Mutating a nanobody against a Bacillales OmpR/PhoB-type domain-containing protein

The target, an OmpR/PhoB-type domain-containing protein from Bacillales: MSALLRRRTPKSTIEVDGLLWDEDRFELTYGKHFIKLTPKEFLMVGHLMKNTNKVFTREQLIQLIWGFDSETEGRTIDSHVRNVREKIRQSGFPINDHFITVWGMGYKWIHEME

The starting nanobody, numbered sequentially like the target: QVQLQESGGGLVQAGGSLRLSCTVSGRVSRHYAIGWFRQAAGKGREFVAAMTSGGDNSYHTDSVKGRFTISKDSAKNTMYLQMNSLKPEDTAVYYCAHLREPTFDIRESDVDNWGQGTQVTVSS

Co-folded model of the target and the binder:
Amino acid sequence: MSALLRRRTPKSTIEVDGLLWDEDRFELTYGKHFIKLTPKEFLMVGHLMKNTNKVFTREQLIQLIWGFDSETEGRTIDSHVRNVREKIRQSGFPINDHFITVWGMGYKWIHEME
Amino acid sequence: QVQLQESGGGLVQAGGSLRLSCTVSGRVSRHYAIGWFRQAAGKGREFVAAMTSGGDNSYHTDSVKGRFTISKDSAKNTMYLQMNSLKPEDTAVYYCAHLREPTFDIRESDVDNWGQGTQVTVSS
Repeated sequence: MSALLRRRTPKSTIEVDGLLWDEDRFELTYGKHFIKLTPKEFLMVGHLMKNTNKVFTREQLIQLIWGFDSETEGRTIDSHVRNVREKIRQSGFPINDHFITVWGMGYKWIHEME
Repeated sequence: QVQLQESGGGLVQAGGSLRLSCTVSGRVSRHYAIGWFRQAAGKGREFVAAMTSGGDNSYHTDSVKGRFTISKDSAKNTMYLQMNSLKPEDTAVYYCAHLREPTFDIRESDVDNWGQGTQVTVSS
């Protein structure tokens, strides 16, 4: 029913299965849990959640989050992904069903199918 | 709860081959991986190879690329590590591991639970 209204959540917020990303407040929450991310981690999560089912290479994520002239290596992205997954997991959100690795390509956010 | 049982370790001459097996009991989520780590004496456990539970993707550490092959027999719930062209530096205890959704920089801390380990010794 809500999908038929064509009234999307404002770009300032995204919600997936109780995980709420709020751009205006710079906050990520799951239920009662406030998930503290660094600014870069927060922006990465938001970008992935806005573009579900799209695979982003490590280089693409570096460019989007750290800028085009960054000297950041792919391992830096992997460390941020690991940190983000662990922080969100601690809230009880089933992050492993959403924030997945596509080996040989990169990372993506998917809708949990069940 | 996922349970892991390794087999296939032993003593082998340099240049030889071994095939390790990991039998998996329990249901593994599609986004988890089953893989292999190894621990040489006096060192931490390092990643060797992994495959997603659905078989969509596999990944090997650079030092074993081209020599080791990971494969899966879904009918037997068994993951294999075929180790060819073995070198003395491959000597280690090899552990089967149940991994939370790993990155490209797979670490020991990504493991939810381990098998008991199986010793591989490569003599020169």

All structures and binding outcomes here are computed predictions, not measurements.

Is complex formation favoured or disfavoured by the nanobody mutation F104L? Strongly favoured, by prediction, and this variant becomes the working design. The starting nanobody has no reliable placement on the target. Now L104, in CDR3, nestles among target R58, T101, W103, G106 and Y107, with a backbone hydrogen bond to Y107. The site probably accommodates leucine more easily than a bulky, rigid ring.

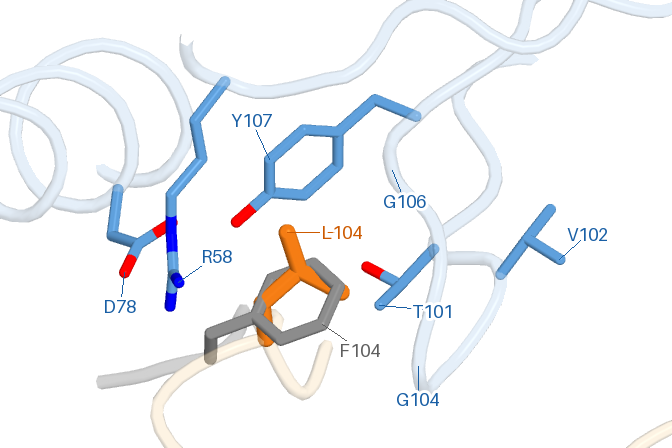
F104L is shown near target R58, T101, G106 and Y107, with the old side chain gray, the new one orange and target residues blue. The close-ups each come from a single predicted structure, whose polar contacts are dashed; the discussion ignores those that don't recur across predictions.

Does L104E affect how the nanobody binds? It seems to: predicted binding weakens, so leucine stays. Glutamate keeps most of leucine's neighbours and hydrogen-bonds to the backbone of target G104, M105 and G106, while binder D105 gains a salt bridge to target R82. However, contact with target T101 is lost, and the new bonds may not repay the cost of partly burying a charge.

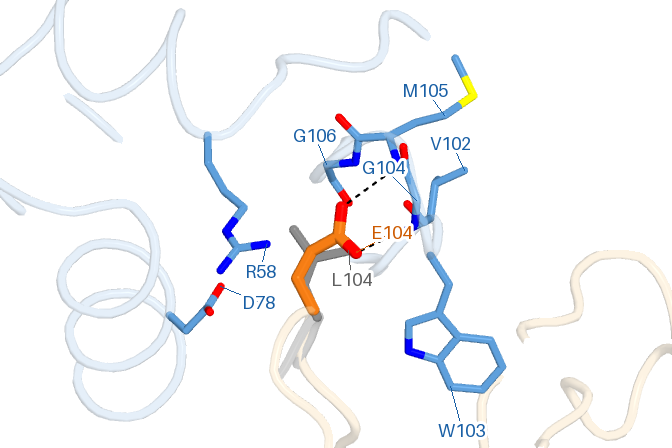
L104E is shown with target R58, W103, G104, M105 and G106.

True or false: H31N + N57M strengthens binding? False; computed binding is essentially unchanged, and neither mutation is kept. In CDR1, H31 rests against target N96, D97 and I100, whereas N31 hydrogen-bonds to D97 and touches M113. In CDR2, methionine gives up N57's hydrogen bond to the backbone of target W103 but lies against both V102 and W103. These exchanges may roughly cancel.

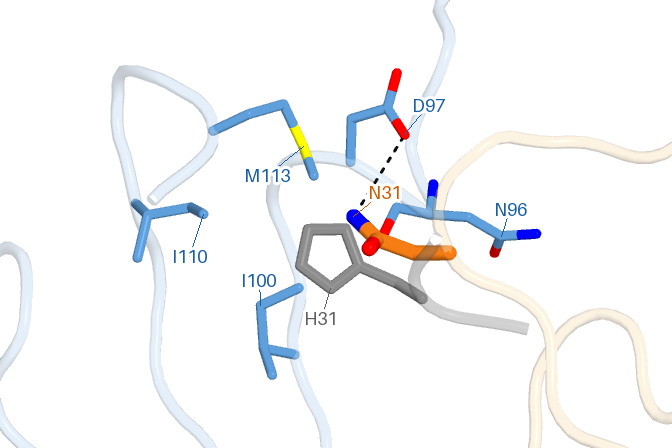
H31N is shown with target N96, D97, I100 and M113.

Should L104D be considered a gain-of-binding variant? No, it is predicted to lose binding heavily and is dropped. Leucine's well-defined seat gives way to a complex with no dependable arrangement. Aspartate carries glutamate's charge on a shorter chain, so it plausibly offers less nonpolar surface and less reach toward the target backbone.

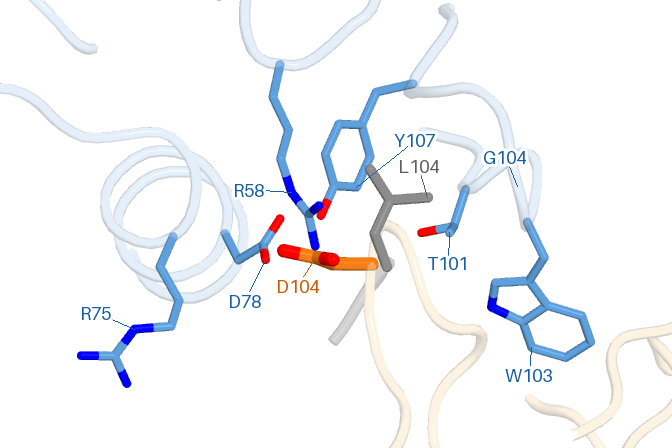
L104D is laid onto the earlier design's pose, near target R58, D78, W103 and Y107.

Is T103F + L104F predicted to improve on the working design? No, it is a large step backward, and both are discarded. Binder T103 normally touches target D78, V81, R82 and Y107 and hydrogen-bonds to R82, but this variant cannot be placed with confidence. Restoring the starting phenylalanine at binder position 104 could be enough to explain that, so the effect of T103F is unknown.

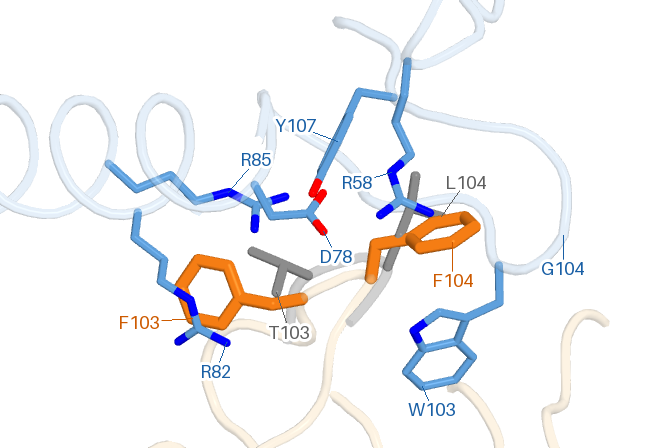
T103F + L104F is shown with target R58, D78, R82, W103 and Y107.

Does E101A favour or disfavour complex formation? It favours it in the model and joins the working design. In CDR3, E101 contacts target R85 and N96, with a hydrogen bond to N96 and a salt bridge to R89. Alanine retains only the backbone hydrogen bond to R85, and binder T103 also loses contact with target D78. These losses do not explain the gain, though exposed polar bonds often contribute little because water competes for them.

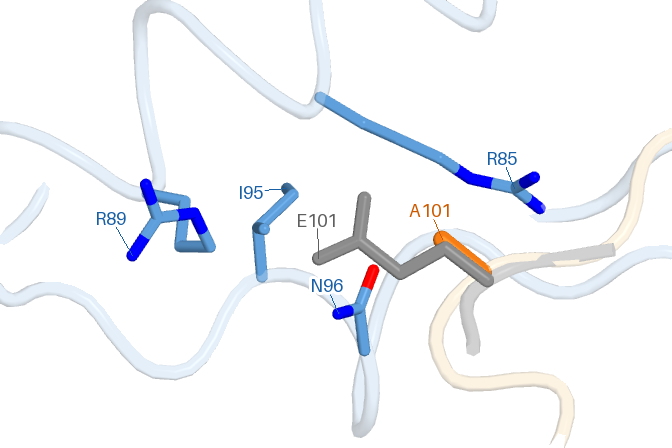
E101A is shown with target R85, R89, I95 and N96.

Does A50I change how well the nanobody binds? By prediction it doesn't appear to, so alanine remains. Either side chain at this CDR2 position meets target W103. Elsewhere, binder T103 regains target D78, but binder H31 leaves target I100 and binder D105 loses its backbone hydrogen bond to target R82. The extra bulk seems tolerated without adding anything.

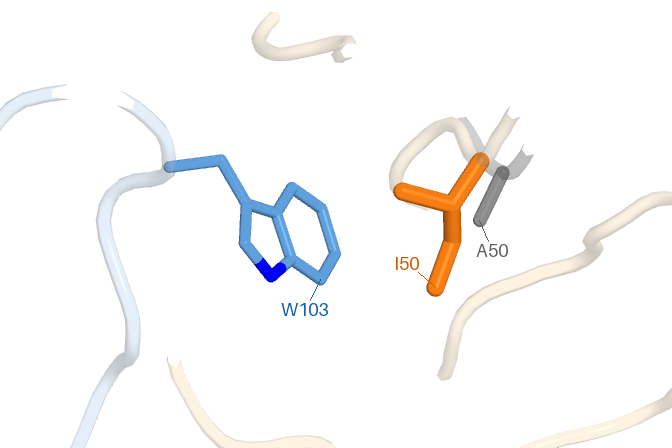
A50I is shown beside target W103.

Is it true that L104I strengthens binding? No; modelled binding gets weaker, and leucine is retained. Isoleucine still meets target R58, G106 and Y107 and keeps the backbone hydrogen bond, but it misses T101 and W103. Binder T103 picks up target D78, apparently too little to compensate. Since these side chains are isomers, shape is the likely cause: isoleucine branches closer to the backbone.

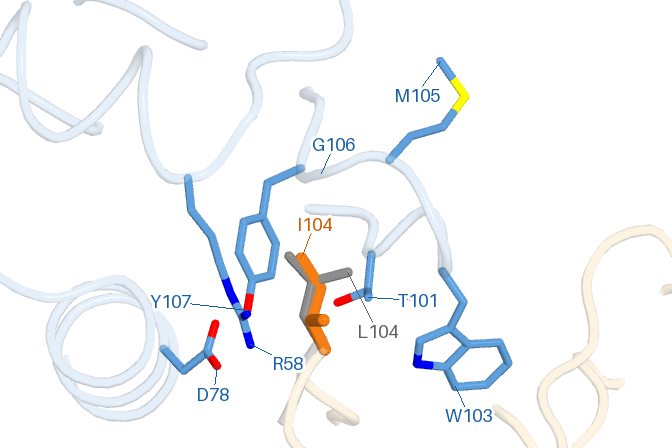
L104I is shown with target R58, T101, W103, G106 and Y107.

Does L104T count as a gain-of-binding variant? No, expected binding falls sharply, and it is set aside. Where leucine fits between target R58, W103 and Y107, threonine yields no trustworthy complex. It branches early like isoleucine and is also smaller and more polar, so it probably fills the site poorly.

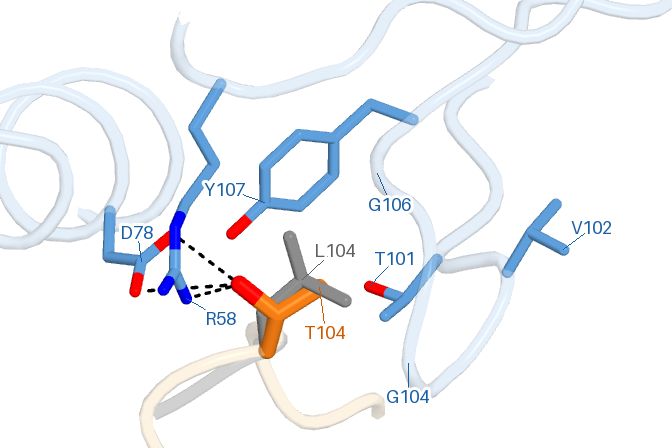
L104T is shown with target R58, T101, G106 and Y107.

Would S29H + D105F be an improvement on the working design? No, the two designs are predicted to be roughly equal, and the pair is not adopted. In CDR1, H29 keeps serine's hydrogen bond to target D97 and adds contact with N96, to which binder Y32 now hydrogen-bonds. In CDR3, F105 removes a negative charge beside target D78 and leans on R75, preserving backbone hydrogen bonds to D78 and R82. The contacts do not reveal why these apparent gains bring no benefit.

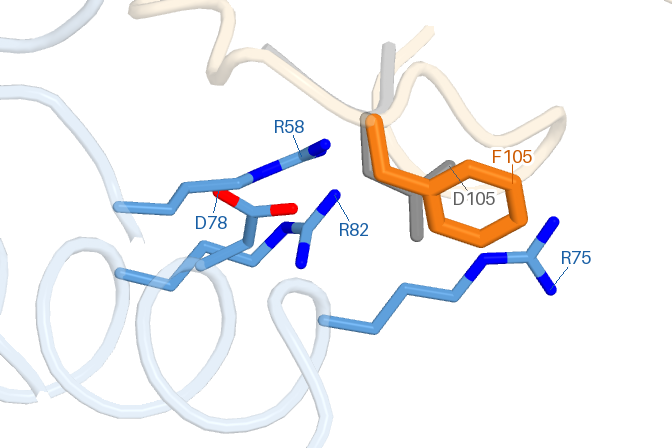
D105F is shown with target R58, R75, D78 and R82.

Is the complex favoured or disfavoured by Y32L + T103Q? Disfavoured, as computed, so neither is carried forward. Binder L32 touches target N96 as tyrosine does. Binder Q103 keeps threonine's contacts with target V81, R82 and Y107 and its hydrogen bonds to R82 and W103, and adds D78. Nothing here accounts for the decline, and neither mutation can be singled out.

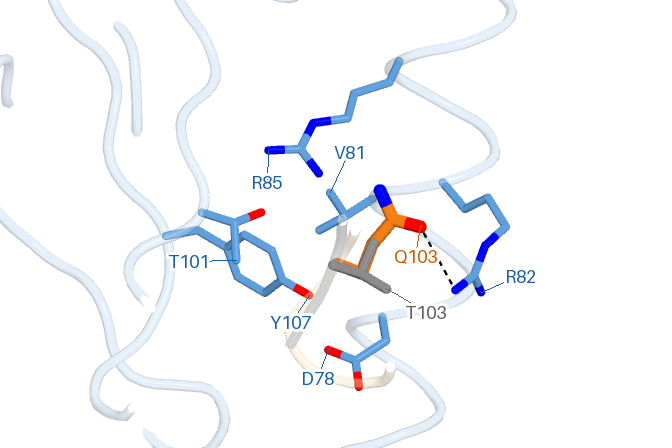
T103Q is shown with target D78, V81, R82 and Y107.

Does N57G have an effect on binding? It seems to: modelled binding weakens, and asparagine stays. Binder N57 lies against target V102 and W103 and hydrogen-bonds to the W103 backbone, whereas glycine only grazes W103. Binder T103 also loses its backbone hydrogen bond to that tryptophan. The looser hold there probably outweighs binder A101's new contacts with target R85 and N96.

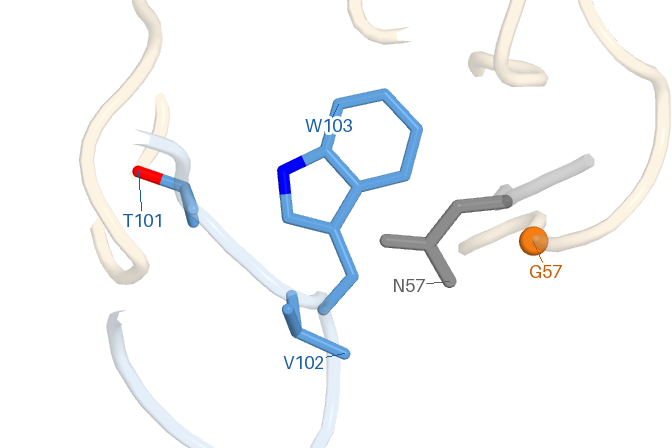
N57G is shown with target T101, V102 and W103.

True or false: T103S strengthens binding? False; predicted binding gets weaker, so threonine is kept. Serine still touches target R82 and Y107 but loses V81, the hydrogen bond to R82 and the backbone hydrogen bond to W103. Threonine's extra methyl group may both fill space and steady this stretch of CDR3.

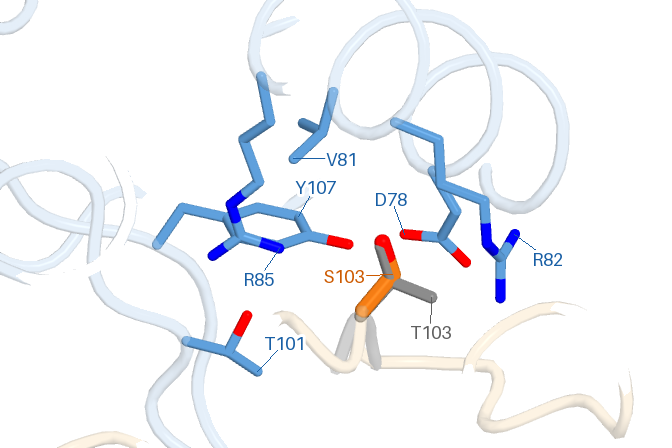
T103S is shown with target V81, R82 and Y107.

Should R107S be considered a gain-of-binding variant? No, it loses binding in the model and is left behind. In CDR3, R107 lies against target R82 despite their shared positive charge. Serine removes that repulsion but hardly reaches R82, while binder T103 gains target D78. Arginines can stack, so the lost contact may matter more than the charge.

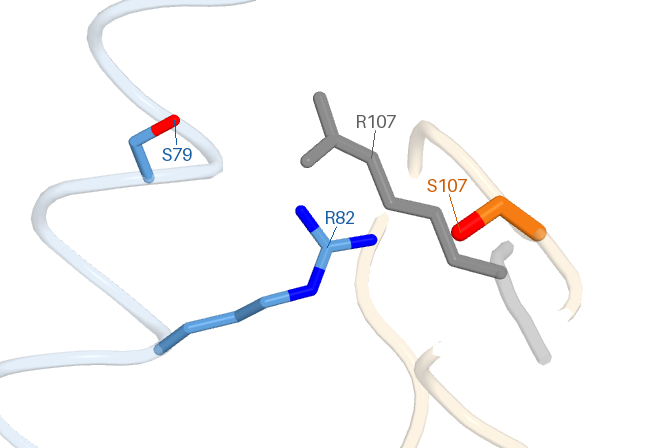
R107S is shown with target S79 and R82.

Is Y32E + D105E predicted to improve on the working design? Yes, it is an improvement, and both mutations are carried forward. Binder E32 gives up tyrosine's contact with target N96 and finds no lasting partner. Binder E105 stays near the like-charged target D78 and keeps its backbone hydrogen bond there, but replaces the one to R82 with a salt bridge. Binder T103 also regains target D78. Glutamate's longer reach is a plausible cause, although neither mutation is tested alone.

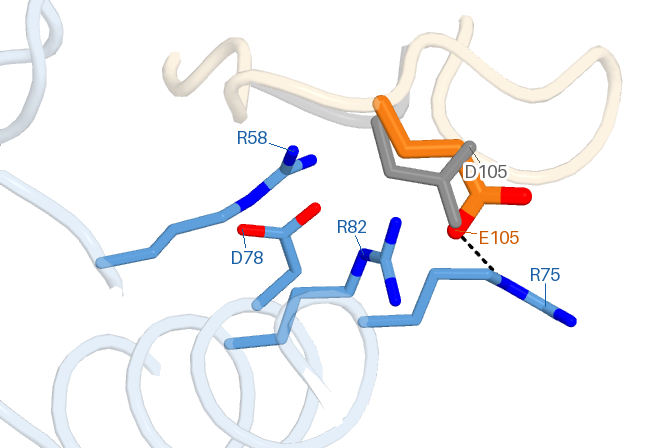
D105E is shown with target R58, R75, D78 and R82.

Is complex formation favoured or disfavoured by V28I? Neither; predicted formation is about the same, and valine stays. Neither side chain at this CDR1 position makes persistent contact with the target, which probably explains the indifference.

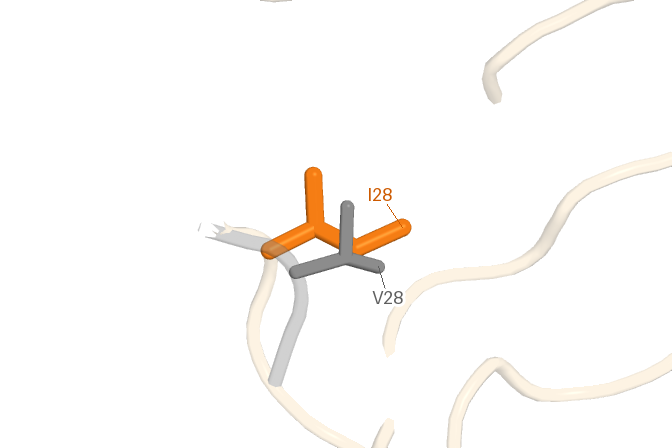
V28I is shown with no target residue close enough to be drawn.

The best design overall carries Y32E + E101A + F104L + D105E and is predicted to bind far better than the start: QVQLQESGGGLVQAGGSLRLSCTVSGRVSRHEAIGWFRQAAGKGREFVAAMTSGGDNSYHTDSVKGRFTISKDSAKNTMYLQMNSLKPEDTAVYYCAHLRAPTLEIRESDVDNWGQGTQVTVSS

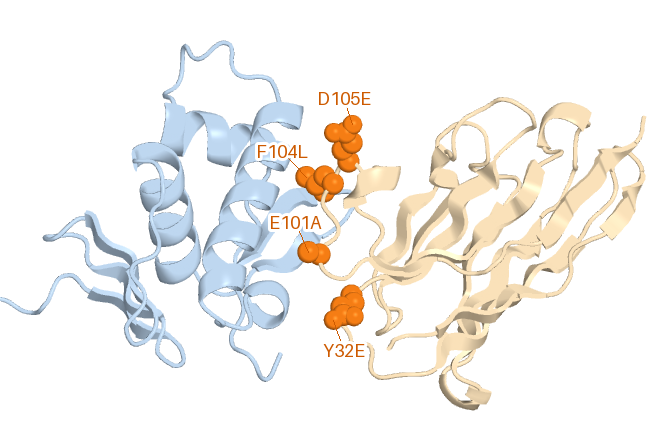
The whole final complex is shown with the target pale blue, the binder pale orange and side chains that differ from the start as orange spheres.

For this target, the predictions favour an interface built on CDR3, with leucine at binder position 104 seated among target R58, T101, W103, G106 and Y107. Isoleucine and glutamate do worse there, and phenylalanine, aspartate and threonine far worse. Next door, binder position 103 prefers threonine to serine. Binder residues 101 to 105 all make backbone hydrogen bonds to the target, and position 101 does better with alanine than with glutamate.

The predictions also favour surrounding target W103, here with binder A33, A50, N57, Y59, P102, L104 and I106, and meeting target R82 with the acidic binder residues E105 and D110 alongside R107. Avoid cutting binder N57 down to glycine or R107 to serine. CDR1 seems more permissive, although most of its mutations are tested only in pairs. Throughout, a close fit appears to be a better guide to predicted binding than added polar bonds alone.